# Nanobody variants against a 2-hydroxyacyl-CoA dehydratase

Target, 2-hydroxyacyl-CoA dehydratase from Planctomycetaceae: MAYRKVEDILGLVESFHKRMRQALERVEVESRSESVEWLSKQLRAHELHWQAALNGYGKRVAEGVLDTWLQYIPDEDVREQLDSIRVQRDMTLDELNDMNIRFRQALIQLYESLANGSSAPRVKELFEQLLEYEKSVIADQSQKSRESDLVDSESLPRSQSS

Starting nanobody, numbered sequentially along the chain: QVQLVESGGGLVQAGGSLRLSCAASGSIFRFNAMGWYRQAPGKQRELVAAIYIIGPPDYGDFVKGRFTISRGNAKNTVYLQMNSLSVEDTAVYYCAADEEVRDTDDADYWGQGTQVTVSS

Predicted complex (target, then binder):
Amino acid sequence: MAYRKVEDILGLVESFHKRMRQALERVEVESRSESVEWLSKQLRAHELHWQAALNGYGKRVAEGVLDTWLQYIPDEDVREQLDSIRVQRDMTLDELNDMNIRFRQALIQLYESLANGSSAPRVKELFEQLLEYEKSVIADQSQKSRESDLVDSESLPRSQSS
Amino acid sequence: QVQLVESGGGLVQAGGSLRLSCAASGSIFRFNAMGWYRQAPGKQRELVAAIYIIGPPDYGDFVKGRFTISRGNAKNTVYLQMNSLSVEDTAVYYCAADEEVRDTDDADYWGQGTQVTVSS
Repeated sequence: MAYRKVEDILGLVESFHKRMRQALERVEVESRSESVEWLSKQLRAHELHWQAALNGYGKRVAEGVLDTWLQYIPDEDVREQLDSIRVQRDMTLDELNDMNIRFRQALIQLYESLANGSSAPRVKELFEQLLEYEKSVIADQSQKSRESDLVDSESLPRSQSS
Repeated sequence: QVQLVESGGGLVQAGGSLRLSCAASGSIFRFNAMGWYRQAPGKQRELVAAIYIIGPPDYGDFVKGRFTISRGNAKNTVYLQMNSLSVEDTAVYYCAADEEVRDTDDADYWGQGTQVTVSS
């Protein structure tokens, strides 16, 4: 029987987000690419906003929501995706985008399963909102990746960018 | 730098409806709370509605189910659907955004406001 409190599931999710934030910080510091450095900064900002949102939720959460028990049967593929976050010294922009998209899609799958598995409306709402947040990061990251490509493209023909 | 731009205000007859929009210059998910305040002449500014990344929205007591706050994630915009308007709803409506969630604190960022006028 795989039941966990909402509070414990959120703690697990926090640990995944912390790992991603730490990975992004390493990419930001070690990158030789201005576009990779810029995107990693933007993605790290999303992770900080996520943590602030969860902290704020904890201050406002309705009585009993965090103590609610859910059937928690994590998909092994989802767990593997979340555990596979890796940084490389010379990550390309495509590699960073791919890592982030895989992370967000795994979280979306997890939240969808948790929302569908709950009969408590406020628990369902919580995981649907977490799912929606991750979708917004993918959308924002796609826009910022395009903006980063445009800036690099416009800069490079005229001079060797540092 | 954050910019919040309100639109959708105007003149409407009592019983009518308006939809206010607040477009943010970047992702609205960077704010823990966004929402609407209003201020009528000679009155204190008061919370109308707040929407959060996570959790149910809050409404001022005077709203009484007439208004609905929502989010258009793809457009980085927060909306306020205002139904069953009365003369007492006449005010300047301000969009606000806050990086910290506090029920009684001022917001970190404010729009310039949009006038809503309800005629009897």

All structures and outcomes here are computed predictions rather than measurements, and real binding may differ.

1. What happens when the nanobody takes R30G in CDR1 together with E99D in CDR3? Prediction: the variant ranks higher and becomes the incumbent, the design that later variants build on and are compared with. R30 only grazes target H49, whereas G30 makes a backbone hydrogen bond to it. D99 also brushes H49, where E99 has no lasting contact, and the nanobody shifts on the target. Since the replacements arrive together, neither can take the credit alone.

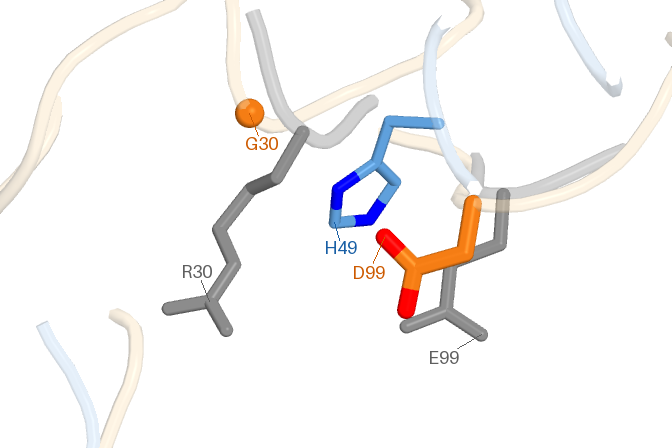
R30G and E99D near target H49, with old side chains in gray, new ones in orange and target residues in blue. In every panel, a dashed line is a polar contact in that particular model; a bond that most other predictions lack is treated as absent in the text.

2. How does the incumbent respond to G55K and D58L, both in CDR2? Prediction: this pair ranks far lower. In the incumbent, the backbone of G55 hydrogen-bonds to target Q129, and D58 lies just within reach of target R60. The variant cannot be placed reliably on the target. Added bulk at 55 or a more positive loop near the arginine could be responsible.

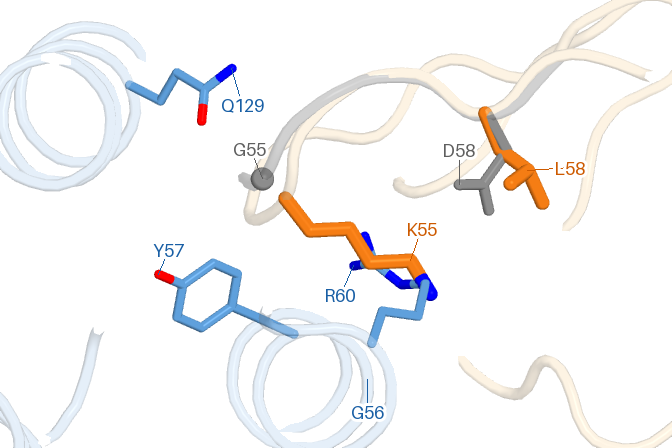
G55K and D58L laid onto the earlier design's pose, with target G56, Y57, R60 and Q129.

3. What about an uncharged replacement on its own, G55L? Prediction: it ranks far lower. No dependable binding position emerges to preserve the hydrogen bond to target Q129. Glycine has no side chain and allows unusual backbone angles, so leucine may either crowd the target or distort the loop.

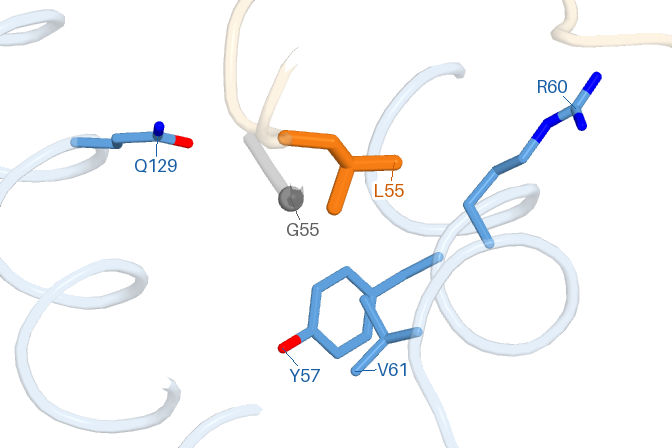
G55L beside target Y57, R60, V61 and Q129.

4. Where does the CDR2 combination of I53Q and G55Y land? Prediction: far lower than the incumbent. I53 normally rests against target A53 and Y133 while G55 bonds to target Q129, but this variant has no convincing placement. Glutamine brings a polar group to a largely nonpolar contact, and tyrosine adds a large ring, so either could do harm.

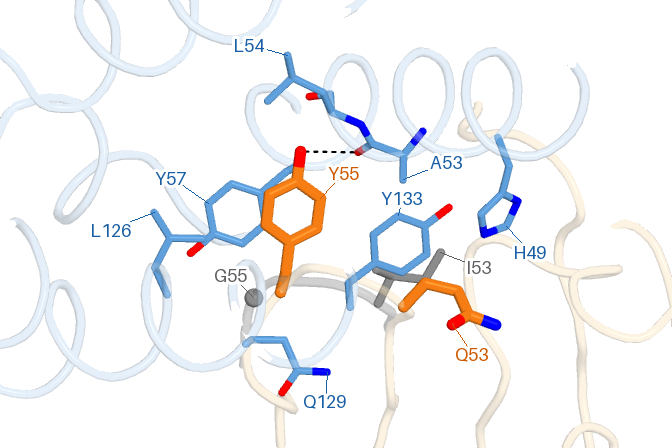
I53Q and G55Y among target A53, Y57, Q129 and Y133.

5. Suppose G55 stays, and CDR2 receives I53M and P56W instead? Prediction: the result ranks far lower. Its position on the target is uncertain. Flexible methionine may fit target A53 and Y133 less well than branched isoleucine does. P56 has no persistent target contact, but its rigid ring may shape the loop, and this pairing cannot separate the two explanations.

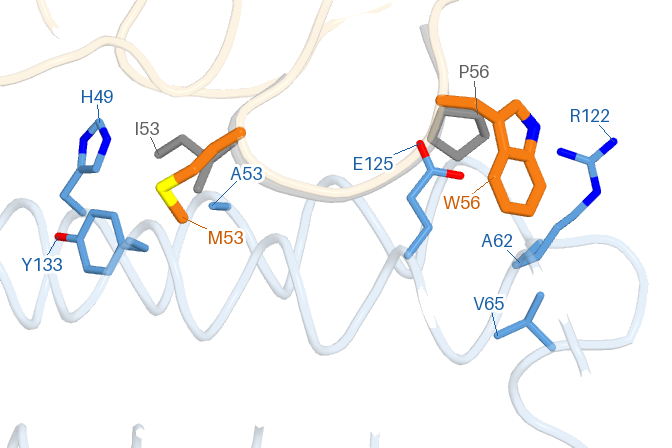
I53M and P56W with target residues including A53, V65, E125 and Y133.

6. How does G55Y fare with I53 left in place? Prediction: it ranks far lower by itself. The arrangement in which G55 bonds to target Q129 gives way to no trustworthy alternative. Tyrosine is thus enough to account for variant 4, leaving the effect of I53Q unknown.

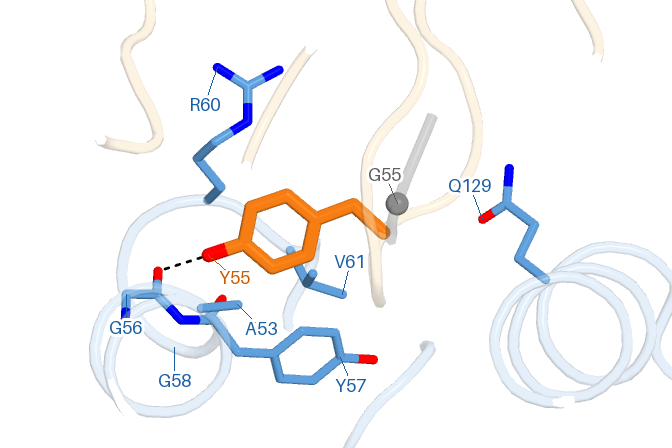
G55Y alongside target Y57, R60, V61 and Q129.

7. What does a smaller, polar residue do there, as in G55N? Prediction: the design again ranks far lower. Asparagine often stands in for glycine in tight turns, yet here the nanobody loses its well-defined seat beside target Q129. This suggests that space, as well as backbone shape, may be limiting.

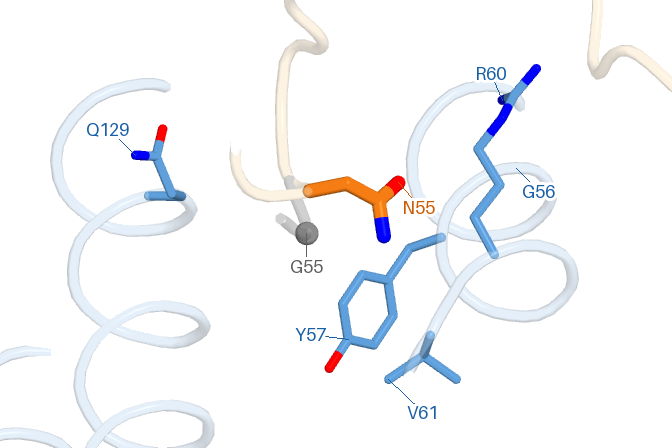
G55N next to target G56, Y57, R60, V61 and Q129.

8. And if G55N is joined by V101A in CDR3? Prediction: the two together rank far lower. V101 touches target G56 in the incumbent, and alanine offers less surface for that contact. The variant has no reliable placement, but the same is true of G55N alone. Trimming position 101 does not compensate, and its own effect remains open.

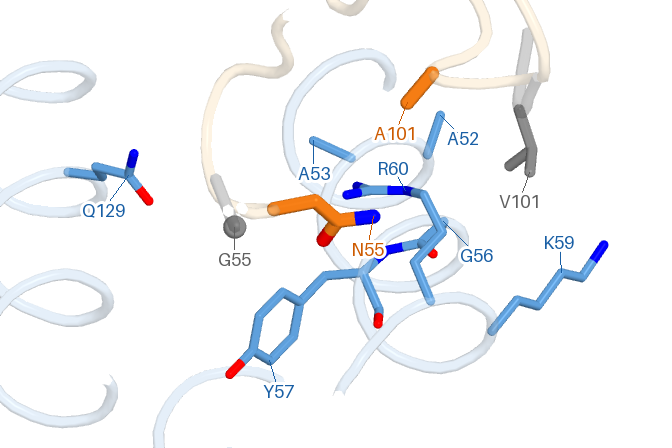
G55N and V101A laid onto the earlier design's pose, near target G56, Y57, R60 and Q129.

9. What follows from exchanging an aromatic side chain in CDR2 for an aliphatic one, Y52I? Prediction: a far lower rank. Y52 lies against target R60, while the isoleucine variant finds no clear way to sit on the target. A tyrosine ring gives arginine a broad face to lean on, which a shorter, branched side chain probably cannot supply.

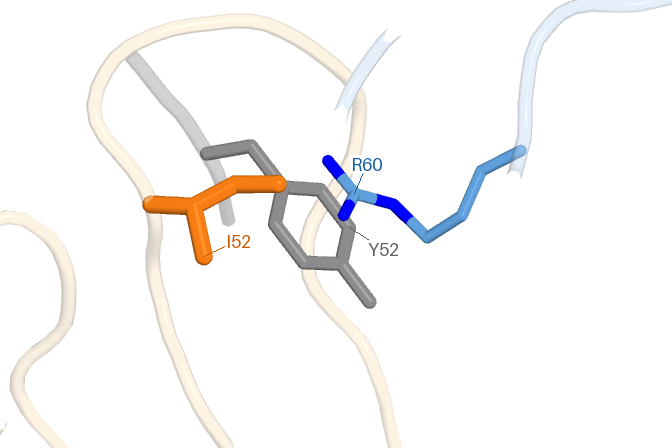
Y52I with target R60.

10. What is the effect of lengthening a CDR1 side chain by one carbon, N32Q? Prediction: this variant ranks higher and takes over as the incumbent. N32 simply rests on target A53. Q32 keeps that contact, adds target A52, and hydrogen-bonds to the backbone of target H49 and A53 as well as to the H49 side chain. The extra length apparently brings the same amide group within reach of more partners.

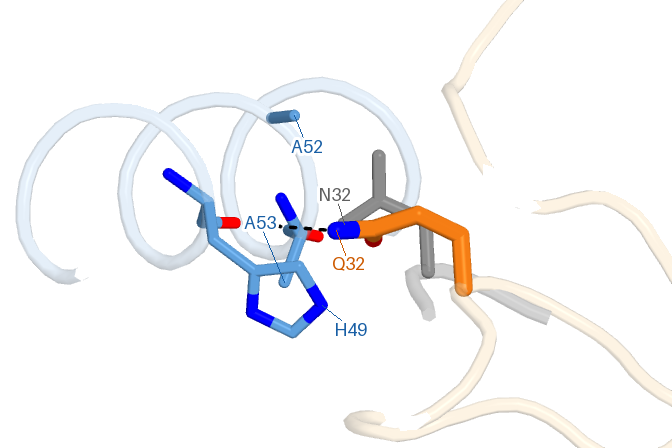
N32Q beside target H49, A52 and A53.

11. With Q32 and D99 in place, what comes of G30R, a return to the starting residue? Prediction: it ranks higher, and R30 is carried forward. The backbone hydrogen bond to target H49 persists. Elsewhere, I54 gains contact with target L126, while F29 stops nestling against target H46 and H49. The arginine side chain shows no contact that explains the gain, so it may act through the loop. Glycine is evidently unnecessary in this setting, although that does not prove E99D drives variant 1.

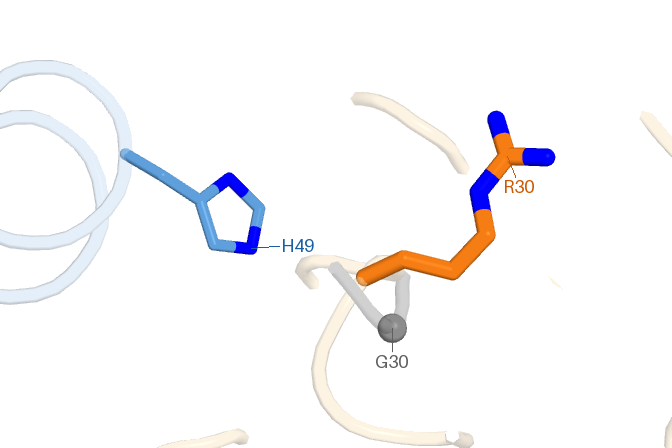
G30R near target H49.

12. How does this incumbent take a small polar residue in CDR2, Y52N? Prediction: the variant ranks far lower. Asparagine hardly reaches target R60, on which tyrosine rests, and the nanobody shifts. The backbone bond to target H49 passes from R30 to F31, while I28 meets target D140 and F29 meets target H46. These additions seem not to make up for the lost support at R60.

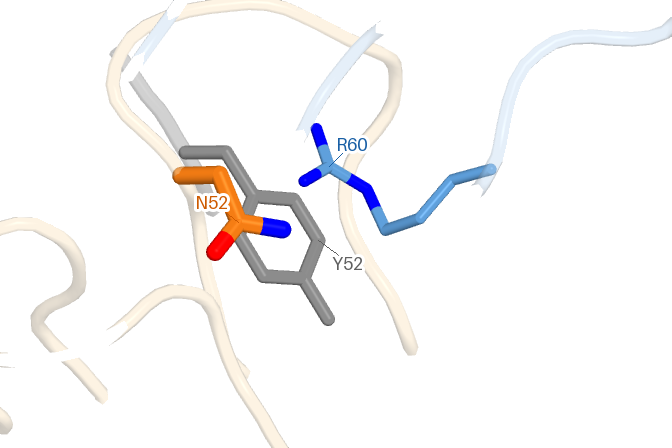
Y52N and target R60.

13. Where does a small nonpolar residue, Y52V, place the design? Prediction: it ranks lower. Valine still contacts target R60, but R30 loses its bond to target H49, Q32 its close fit against that histidine, and I54 its contact with target L126. F29 picks up target H46, H49 and V137. Reaching the arginine with a short side chain may strain the rest of the interface. The contacts do not explain why valine costs less than isoleucine does in the earlier background.

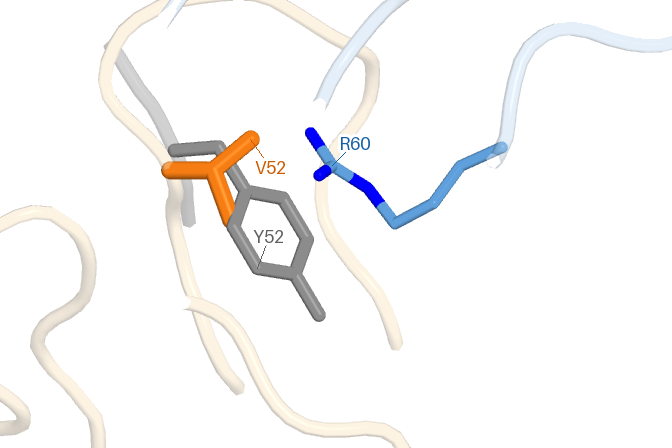
Y52V beside target R60.

14. What if the same position carries a positive charge, Y52K? Prediction: the rank is about level, and the incumbent keeps Y52. Like tyrosine, lysine lies against target R60, even though this puts two positive charges close together. Its long hydrocarbon stem may substitute for the ring. Across the replacements at 52, reach appears to matter more than aromatic character or charge.

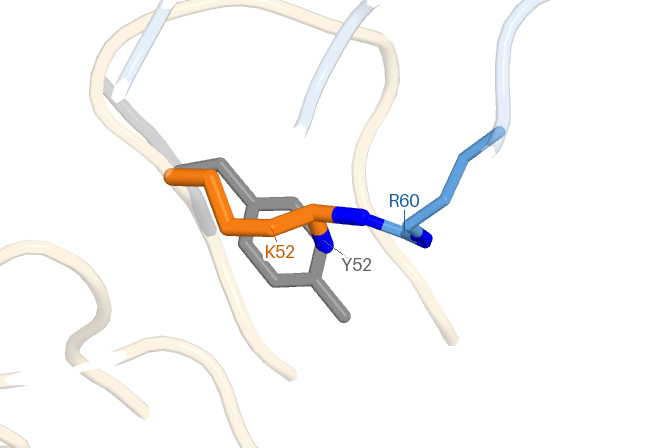
Y52K next to target R60.

15. What do the neighbouring CDR2 replacements I53L and I54D produce? Prediction: a variant that ranks far lower. In the incumbent, I53 touches target H49, A53 and Y133, while I54 sits among target A53, L54, Y57, L126, Q129 and L130 and bonds through its backbone to target R60. The variant docks differently, with L53 against R60 and D54 lacking a stable partner. Burying a charge in that mostly hydrophobic patch is probably costly, though I54D is not tested alone.

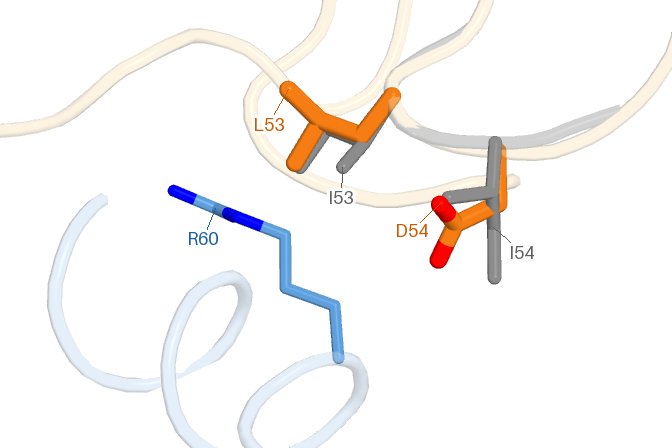
I53L and I54D with target R60, the old binder laid onto the new pose.

16. How does a rigid residue in CDR2, G55P, compare? Prediction: it ranks far lower. Proline presses against target E125 and Q129, but glycine's hydrogen bond to Q129 is gone, consistent with proline having no backbone NH. I54 also loses target L126 and Q129. New hydrogen bonds, from the P56 backbone to target R60 and from nanobody R71 to target Q129, apparently cannot offset this.

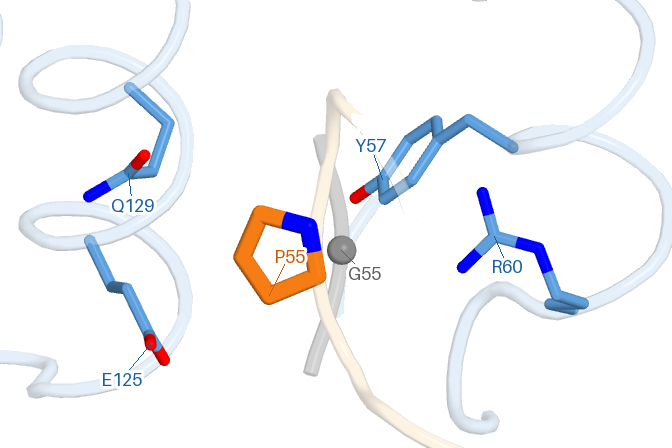
G55P among target Y57, R60, E125 and Q129.

17. What happens when CDR1 gives up an aromatic ring through F29L? Prediction: the rank is essentially unchanged, so F29 stays. Phenylalanine lies on target E132, Y133 and S136 and makes a backbone bond to target H49. After a shift in position, leucine keeps Y133 and S136 and reaches target H46, V137 and D140. Nanobody residues 29, 30 and 32 lose their hydrogen bonds to H49, but R30 now leans on it, and nanobody N73 bonds to target S136. Gains and losses seem to cancel.

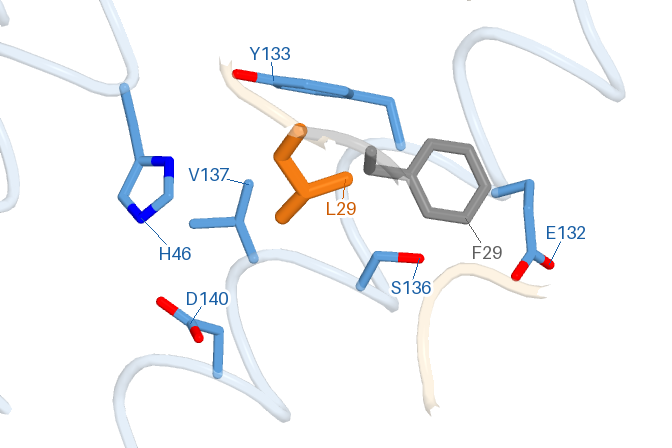
F29L with target H46, E132, Y133, S136, V137 and D140.

The best design overall is variant 11. It differs from the start by N32Q and E99D, ranks far higher, and has a confidently predicted interface.

Its sequence: QVQLVESGGGLVQAGGSLRLSCAASGSIFRFQAMGWYRQAPGKQRELVAAIYIIGPPDYGDFVKGRFTISRGNAKNTVYLQMNSLSVEDTAVYYCAADDEVRDTDDADYWGQGTQVTVSS

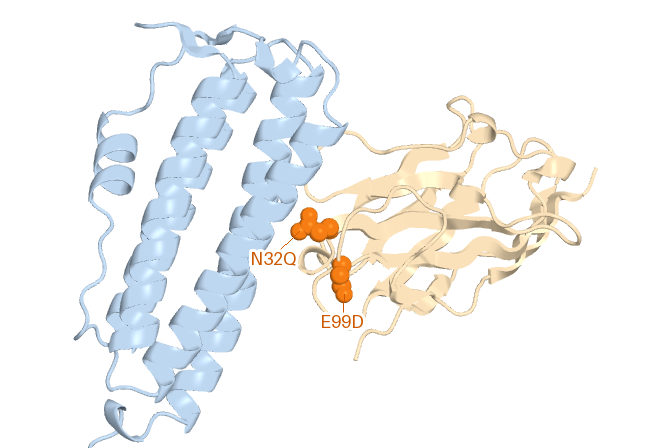
The whole final complex, with the target in pale blue, the nanobody in pale orange and side chains that differ from the start as orange spheres.

Against this helical surface, the predictions favor an interface carried by CDR1 and CDR2. In CDR1, they favor glutamine over asparagine at 32, where it hydrogen-bonds to target H49 and A53. Position 29 can present phenylalanine or leucine to target Y133 and S136. Position 30 bonds to target H49 through the backbone, with arginine preferred to glycine once Q32 is present. D99 in CDR3 is retained, but its own contribution is unresolved.

In CDR2, the predictions favor a long side chain at 52, tyrosine or lysine, against target R60. They also favor keeping I53 against target A53 and Y133, and I54 in the hydrophobic patch around target L54, Y57, L126 and L130, although both isoleucines are only replaced in pairs of changes. Position 55 is best left as glycine, with its backbone bonded to target Q129. For predicted binding, the things to avoid are a side chain at 55, a short or branched residue at 52 and, probably, a charge at 54.